The target was an HTH cro/C1-type domain-containing protein from Alphaproteobacteria, and the sequence used may be a single domain of it. The binder was a nanobody (VHH), numbered here sequentially along its chain rather than by an antibody scheme.

Target sequence: MNQMRHIRTAILCISQKAMAEIVGRDQATISRWESGELDPSRREMERIRCHAMARGKPWDDAWFFDPPPAMADRKVVAA

Starting nanobody: EVQLVESGGGLVQPGGSLRLSCAASGFTLDDYIIAWFRQAPGKEREGVSGILTGIGAAYYADSVKGRFTISSDNAKNTVYLQMNSLRPEDTAVYYCARLDPGLLRARRASAYDYWGKGTLVTVSS

Predicted structure:
Amino acid sequence: MNQMRHIRTAILCISQKAMAEIVGRDQATISRWESGELDPSRREMERIRCHAMARGKPWDDAWFFDPPPAMADRKVVAA
Amino acid sequence: EVQLVESGGGLVQPGGSLRLSCAASGFTLDDYIIAWFRQAPGKEREGVSGILTGIGAAYYADSVKGRFTISSDNAKNTVYLQMNSLRPEDTAVYYCARLDPGLLRARRASAYDYWGKGTLVTVSS
């Protein structure tokens, strides 16, 4: 799965419905982001960033541009 | 006509700083990714940093994080790369390039449709 699903599920820990509410879209739009069919608009990316930062989460804009890291590589580094 | 013109390259000692400029013409920076790539002799062109100019969302290659900062001045239609703590391995021709947004394509040079001619940075004592 792509970076948008990673942001939603692993970083923000929210449902597709909750993400849709944050950005002012519907759940079908979020599904299209996560399939790679559609990129979020710049305003939608701003809303995601602002939501994360308002909750005090560390945020890195680079996550919009990166595929999610492999779980095995992270576990190896931690060991 | 879309044009990107790099400037600011030169010879600098290790530990030194340079600021590269990418002046854009023929389009506004609003909705594009502008990225810096570099190519050292005998190596493949590699991504250095990029920015989605409308919101300032930026990314960096791991080798330059903490040393390089990308920014845009949309009023001047220009993107900058501030390069600090330069090392000999940063020696390369630096290119700026433009991409219609494709977020997961942004780090790949093959995705970019317009390129500048490049500016040489040499880091040597």

The site on the target combined a largely hydrophobic helical patch (Met45, Ala62, Phe64 and Phe65) with charged residues on the helices (Arg42, Glu46, Arg49 and Asp61) and in loops (Asp39 and Asp66). All three CDRs of the starting nanobody reached it, and salt bridges joined binder Asp31 to target Arg42 and binder Arg107 to target Asp66. Every structure and binding outcome here was predicted by computer, and none was measured.

## Candidate 1: A58T

A58T, in CDR2, reduced predicted binding relative to the starting design. Binder Ala58 had only grazed target Asp61, Ala62 and Phe65, and with threonine the complex could not be modelled confidently. The branched side chain may have disturbed its binder neighbors, Ala57 and Tyr59, which both lay against target Phe65.

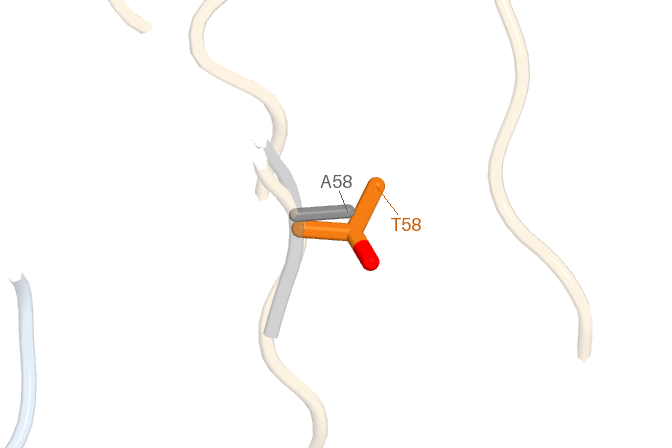
A58T is shown with the old side chain gray and the new one orange, with no target residue (blue in the close-ups) near enough to be drawn. Only one of the repeated predictions is pictured each time, with dashes for its possible hydrogen bonds; a bond that most other predictions lack is treated as absent in the text.

## Candidate 2: A58M

Methionine at the same position, A58M, also underperformed in silico. Alanine's marginal contacts again gave way to an uncertain binding pose. Since a flexible, unbranched side chain failed too, added bulk seemed a likelier cause than branching alone.

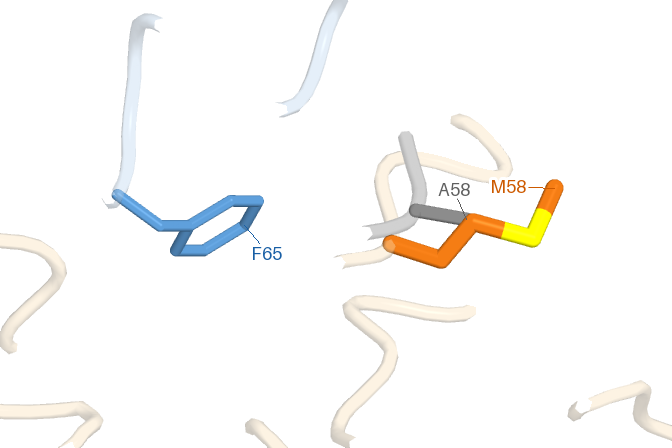
A58M is shown near target Phe65.

## Candidate 3: Y59M

The CDR2 mutation Y59M was predicted to be harmful. Binder Tyr59 had packed against target Ala62 and Phe65, whereas the methionine variant had no reliable pose. Methionine is hydrophobic but lacks a broad, flat ring, which may have been what suited that surface.

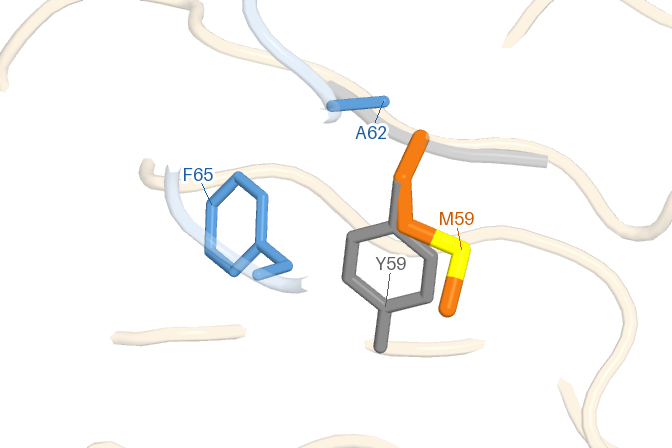
Y59M is laid onto the earlier design's pose, with target Ala62 and Phe65.

## Candidate 4: Y59L

Y59L was computed to be unfavorable. Leucine, like methionine, left the pose uncertain where tyrosine had rested on target Ala62 and Phe65. Together the two results suggested that hydrophobicity alone could not replace tyrosine's shape and reach.

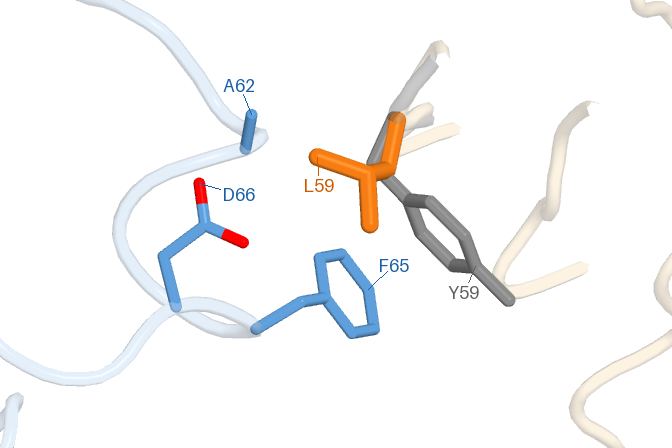
Y59L is laid onto the earlier design's pose, with target Ala62, Phe65 and Asp66.

## Candidate 5: L104R

With L104R, in CDR3, predicted binding was essentially unchanged. Binder Leu104 had packed against target Gln3, Asp66 and Pro67. Arginine kept Gln3, left the other two and reached target Gly36, hydrogen bonding to its backbone. The gains and losses apparently balanced, and leucine was retained.

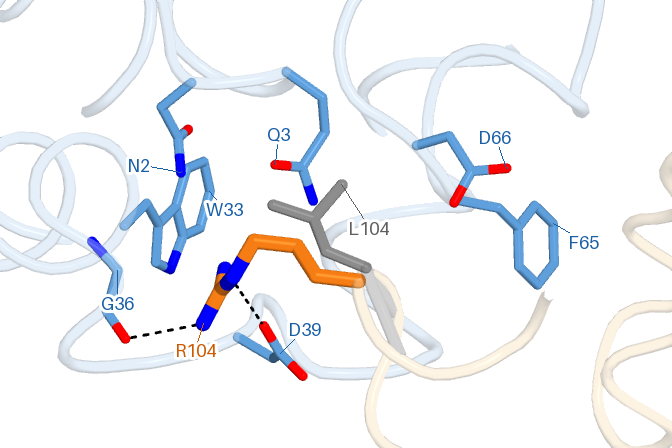
L104R is shown among target residues including Gln3, Gly36, Asp39 and Asp66.

## Candidate 6: I33K and R107G

Combining I33K in CDR1 with R107G in CDR3 reduced predicted binding. Binder Ile33 had leaned on target Phe65 and binder Arg107 had paired with target Asp66, but the double mutant could not be placed with confidence. Either a charge beside the hydrophobic patch or the missing salt bridge could have been responsible.

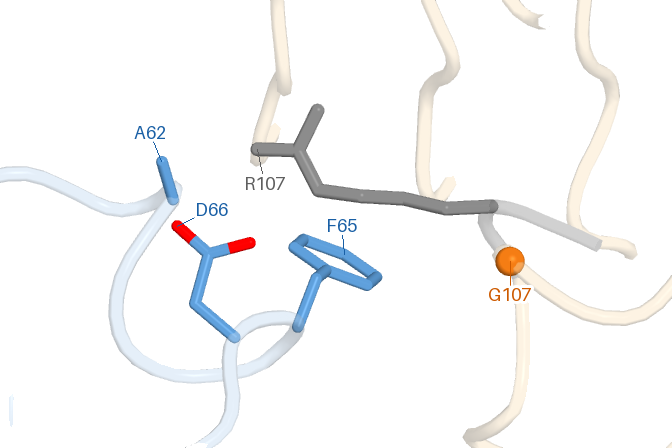
R107G is laid onto the earlier design's pose, with target Ala62, Phe65 and Asp66.

## Candidate 7: R107F

On its own, R107F underperformed in silico. Phenylalanine could not reproduce arginine's salt bridge with target Asp66, and no dependable pose emerged. Both candidates that removed this arginine had lost ground, suggesting that its positive charge mattered more than its bulk.

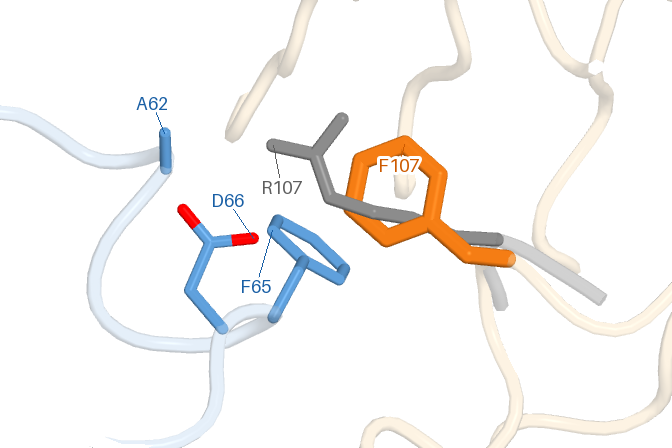
R107F is laid onto the earlier design's pose, with target Ala62, Phe65 and Asp66.

## Candidate 8: D30T

D30T, in CDR1, improved predicted binding and replaced the starting nanobody as the best design so far. Binder residue 30 made a backbone hydrogen bond to target Arg42 both before and after the mutation, so the contacts did not explain the gain.

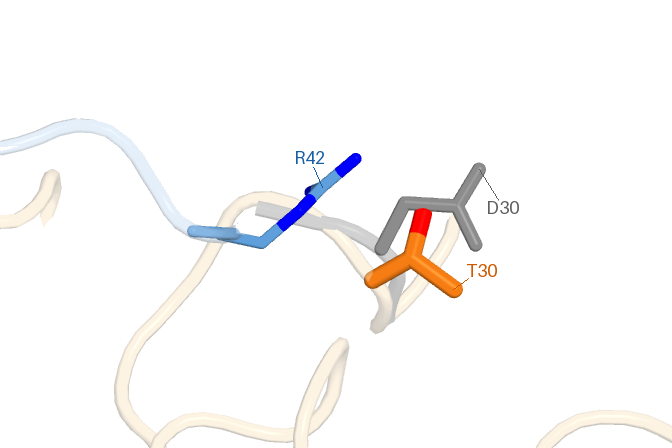
D30T is shown beside target Arg42, with the old binder laid onto the new pose.

## Candidate 9: I55M and P101R

Added to the D30T design, I55M in CDR2 and P101R in CDR3 were together predicted to be helpful, and both were carried forward. Binder Met55 kept isoleucine's packing against target Arg42, Met45 and Glu46 and its backbone hydrogen bond to Arg49. Binder Arg101, like the proline, only brushed target Asp39, but the adjacent binder Gly102 gained a backbone hydrogen bond to that aspartate. Methionine may have fitted more closely, or removing proline may have freed CDR3; neither mutation could be credited alone.

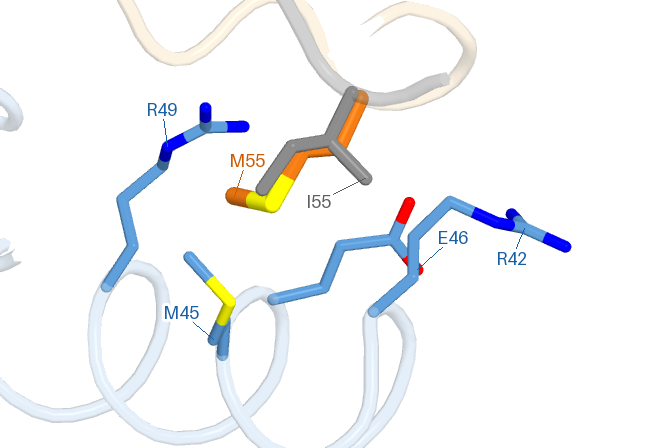
I55M is shown with target Arg42, Met45, Glu46 and Arg49.

## Candidate 10: L103D

The CDR3 mutation L103D sharply reduced predicted binding. Binder Leu103 had packed against target Asp39, Pro40, Met45 and Phe65 and made a backbone hydrogen bond to Asp39. Aspartate lost these contacts and set its negative charge close to that of Asp39, while the hydrogen bond from binder Gly102 also disappeared. Repulsion and the cost of a charge on a hydrophobic patch probably both contributed.

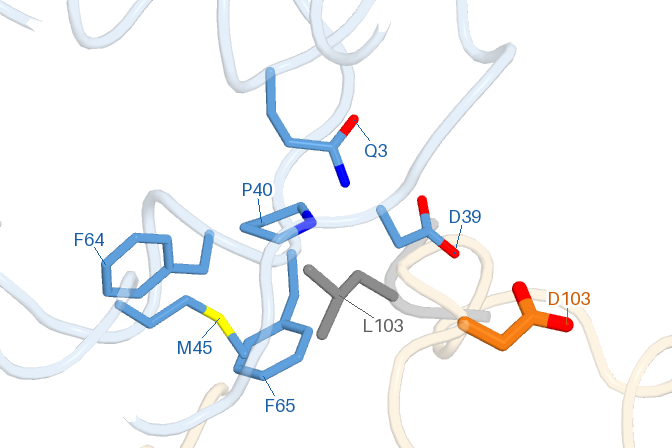
L103D is shown among target residues including Asp39, Pro40, Met45 and Phe65.

## Candidate 11: L103A

L103A outperformed the best design so far by a wide margin in silico and took its place. Alanine kept leucine's packing on target Met45 and Phe65 but gave up Asp39 and Pro40. The backbone hydrogen bonds to Asp39 from binder residues 102 and 103 were replaced by one from binder Leu104. A small nonpolar side chain may have let CDR3 settle more comfortably, without the charge that aspartate had brought.

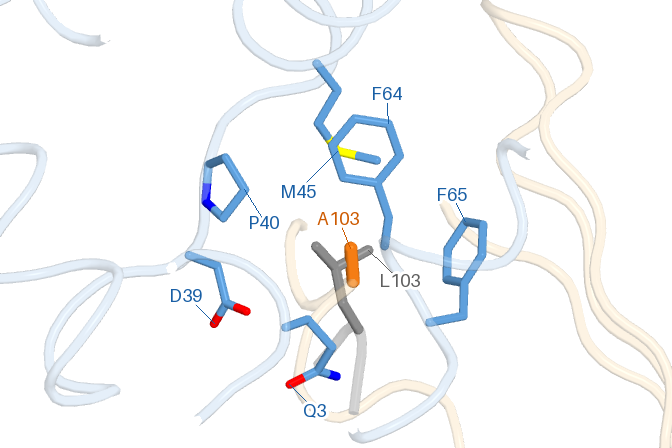
L103A is shown among target residues including Asp39, Pro40, Met45 and Phe65.

## Candidate 12: G54D

G54D, made in CDR2 of the new best design, was computed to be unfavorable. Binder Gly54 had scarcely reached target Arg42 and Glu46. Aspartate packed against Arg42 without forming a salt bridge, and binder Met55 gained contact with target Phe64. These additions did not explain the decline, but the loop may have relied on glycine's backbone freedom.

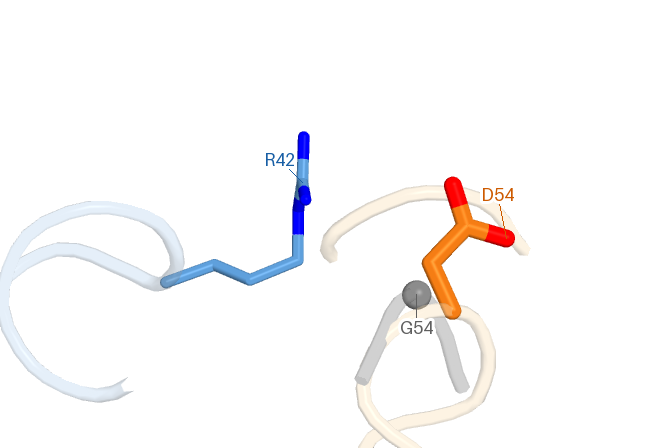
G54D is shown beside target Arg42.

## Candidate 13: T30D

Restoring the original aspartate with T30D was predicted to be harmless but brought no gain, so threonine stayed. Both residues made only glancing contact with target Arg42, although binder Ala103 picked up a backbone hydrogen bond to target Asp39. Threonine's earlier advantage thus appeared to depend on the rest of the design.

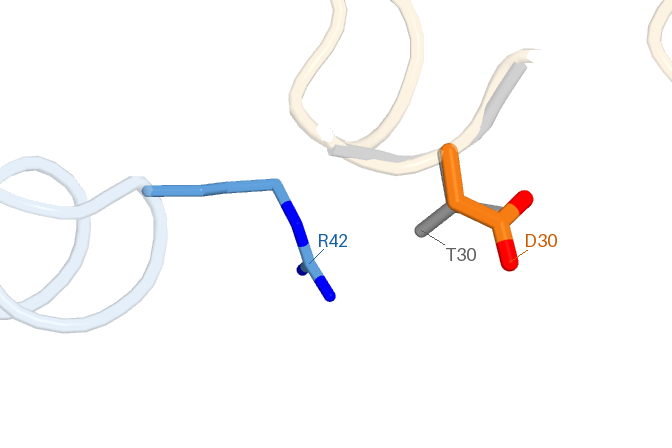
T30D is shown beside target Arg42.

## Candidate 14: A58R and G102V

A58R in CDR2 together with G102V in CDR3 was computed to be strongly unfavorable. Binder Arg58 remained as peripheral to target Asp61, Ala62 and Phe65 as alanine had been. Binder Val102 packed against target Asp39, which glycine had hardly touched, and binder Leu104 lost both its packing and its backbone hydrogen bond there. Valine may have displaced the loop, but larger residues at position 58 had already fared poorly, so the blame could not be assigned.

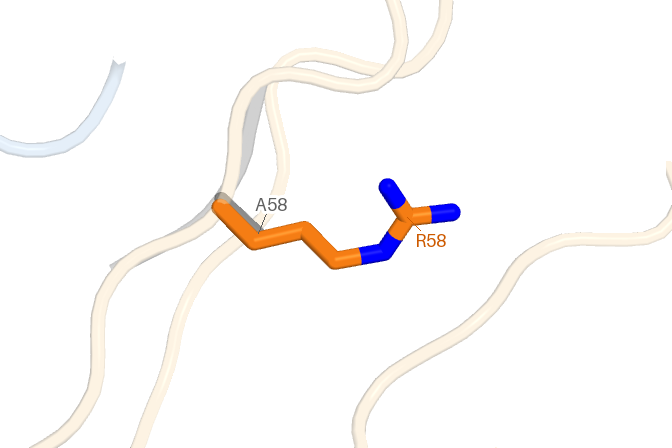
A58R is shown, with no target residue near enough to be drawn.

## Candidate 15: G54L

Predicted binding was reduced by G54L. Leucine packed against target Arg42, which glycine had only skimmed, and binder Asp31 also gained packing there, but binder Ile33 lost contact with target Phe65. With an acidic and a hydrophobic replacement both unfavorable, the problem was probably having a sizeable side chain here at all.

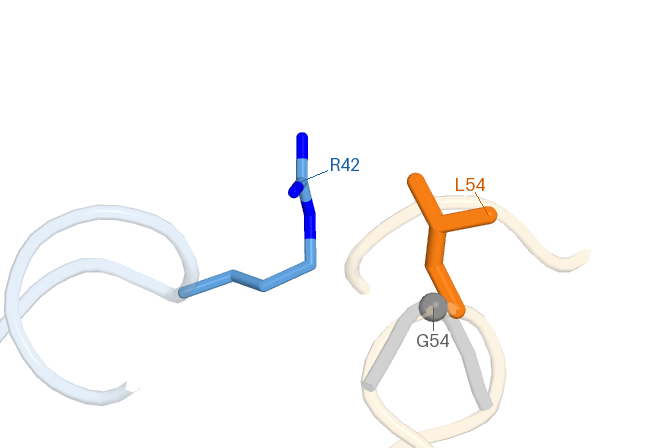
G54L is shown beside target Arg42.

## Candidate 16: M55Q

M55Q underperformed badly in silico. Binder Met55 had packed against target Arg42, Met45, Glu46 and Arg49, with a backbone hydrogen bond to Arg49, whereas the glutamine variant could not be confidently positioned. Glutamine is close to methionine in length but polar. As isoleucine had also supported a pose, this position seemed to need a nonpolar group against Met45 and the hydrocarbon stems of its charged neighbors.

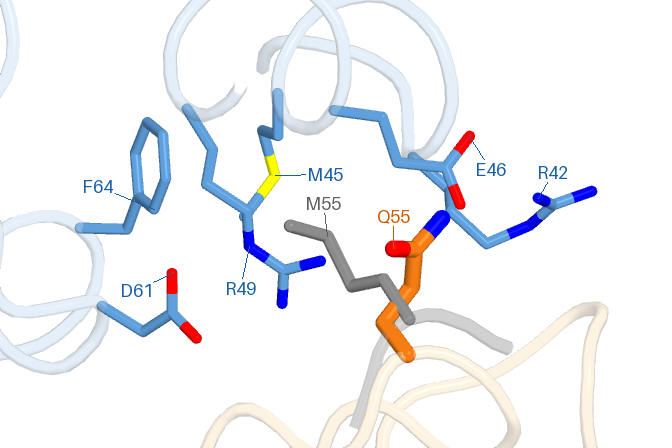
M55Q is laid onto the earlier design's pose, with target residues including Arg42, Met45, Glu46 and Arg49.

## The final design

The best design overall was candidate 11, carrying D30T, I55M, P101R and L103A. Its predicted binding was greatly improved over the start, and its interface was modelled with confidence.

Final nanobody: EVQLVESGGGLVQPGGSLRLSCAASGFTLTDYIIAWFRQAPGKEREGVSGILTGMGAAYYADSVKGRFTISSDNAKNTVYLQMNSLRPEDTAVYYCARLDRGALRARRASAYDYWGKGTLVTVSS

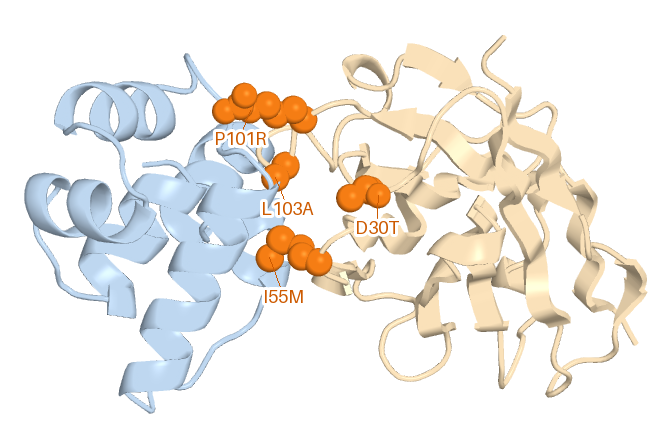
The whole final complex is shown with the target pale blue, the binder pale orange and the side chains that differ from the start as orange spheres.

## What the target wanted

The predictions favored a nonpolar cover over target Met45 and Phe65. Binder Leu52 and Met55 lay on Met45, binder Ile33, Ala57 and Tyr59 lay on Phe65, and Ala103 touched both. The preferred side chains were a hydrophobic one at 55, tyrosine over aliphatic residues at 59 and a small nonpolar one at 103.

Around this core, the favored design matched the target's charges, pairing binder Asp31 with Arg42, Arg105 with Asp39 and Arg107 with Asp66, though only the last pair was probed by mutation. Binder Leu104 added backbone hydrogen bonds to target Gln3 and Asp39, and binder Arg101 rested on target Ser41.

The predictions argued against an acidic residue at binder position 103, a polar one at 55, removal of Arg107 and larger side chains at Gly54 or Ala58. Enlarging Gly102 or charging position 33 was also suspect, although each was tried only alongside another mutation.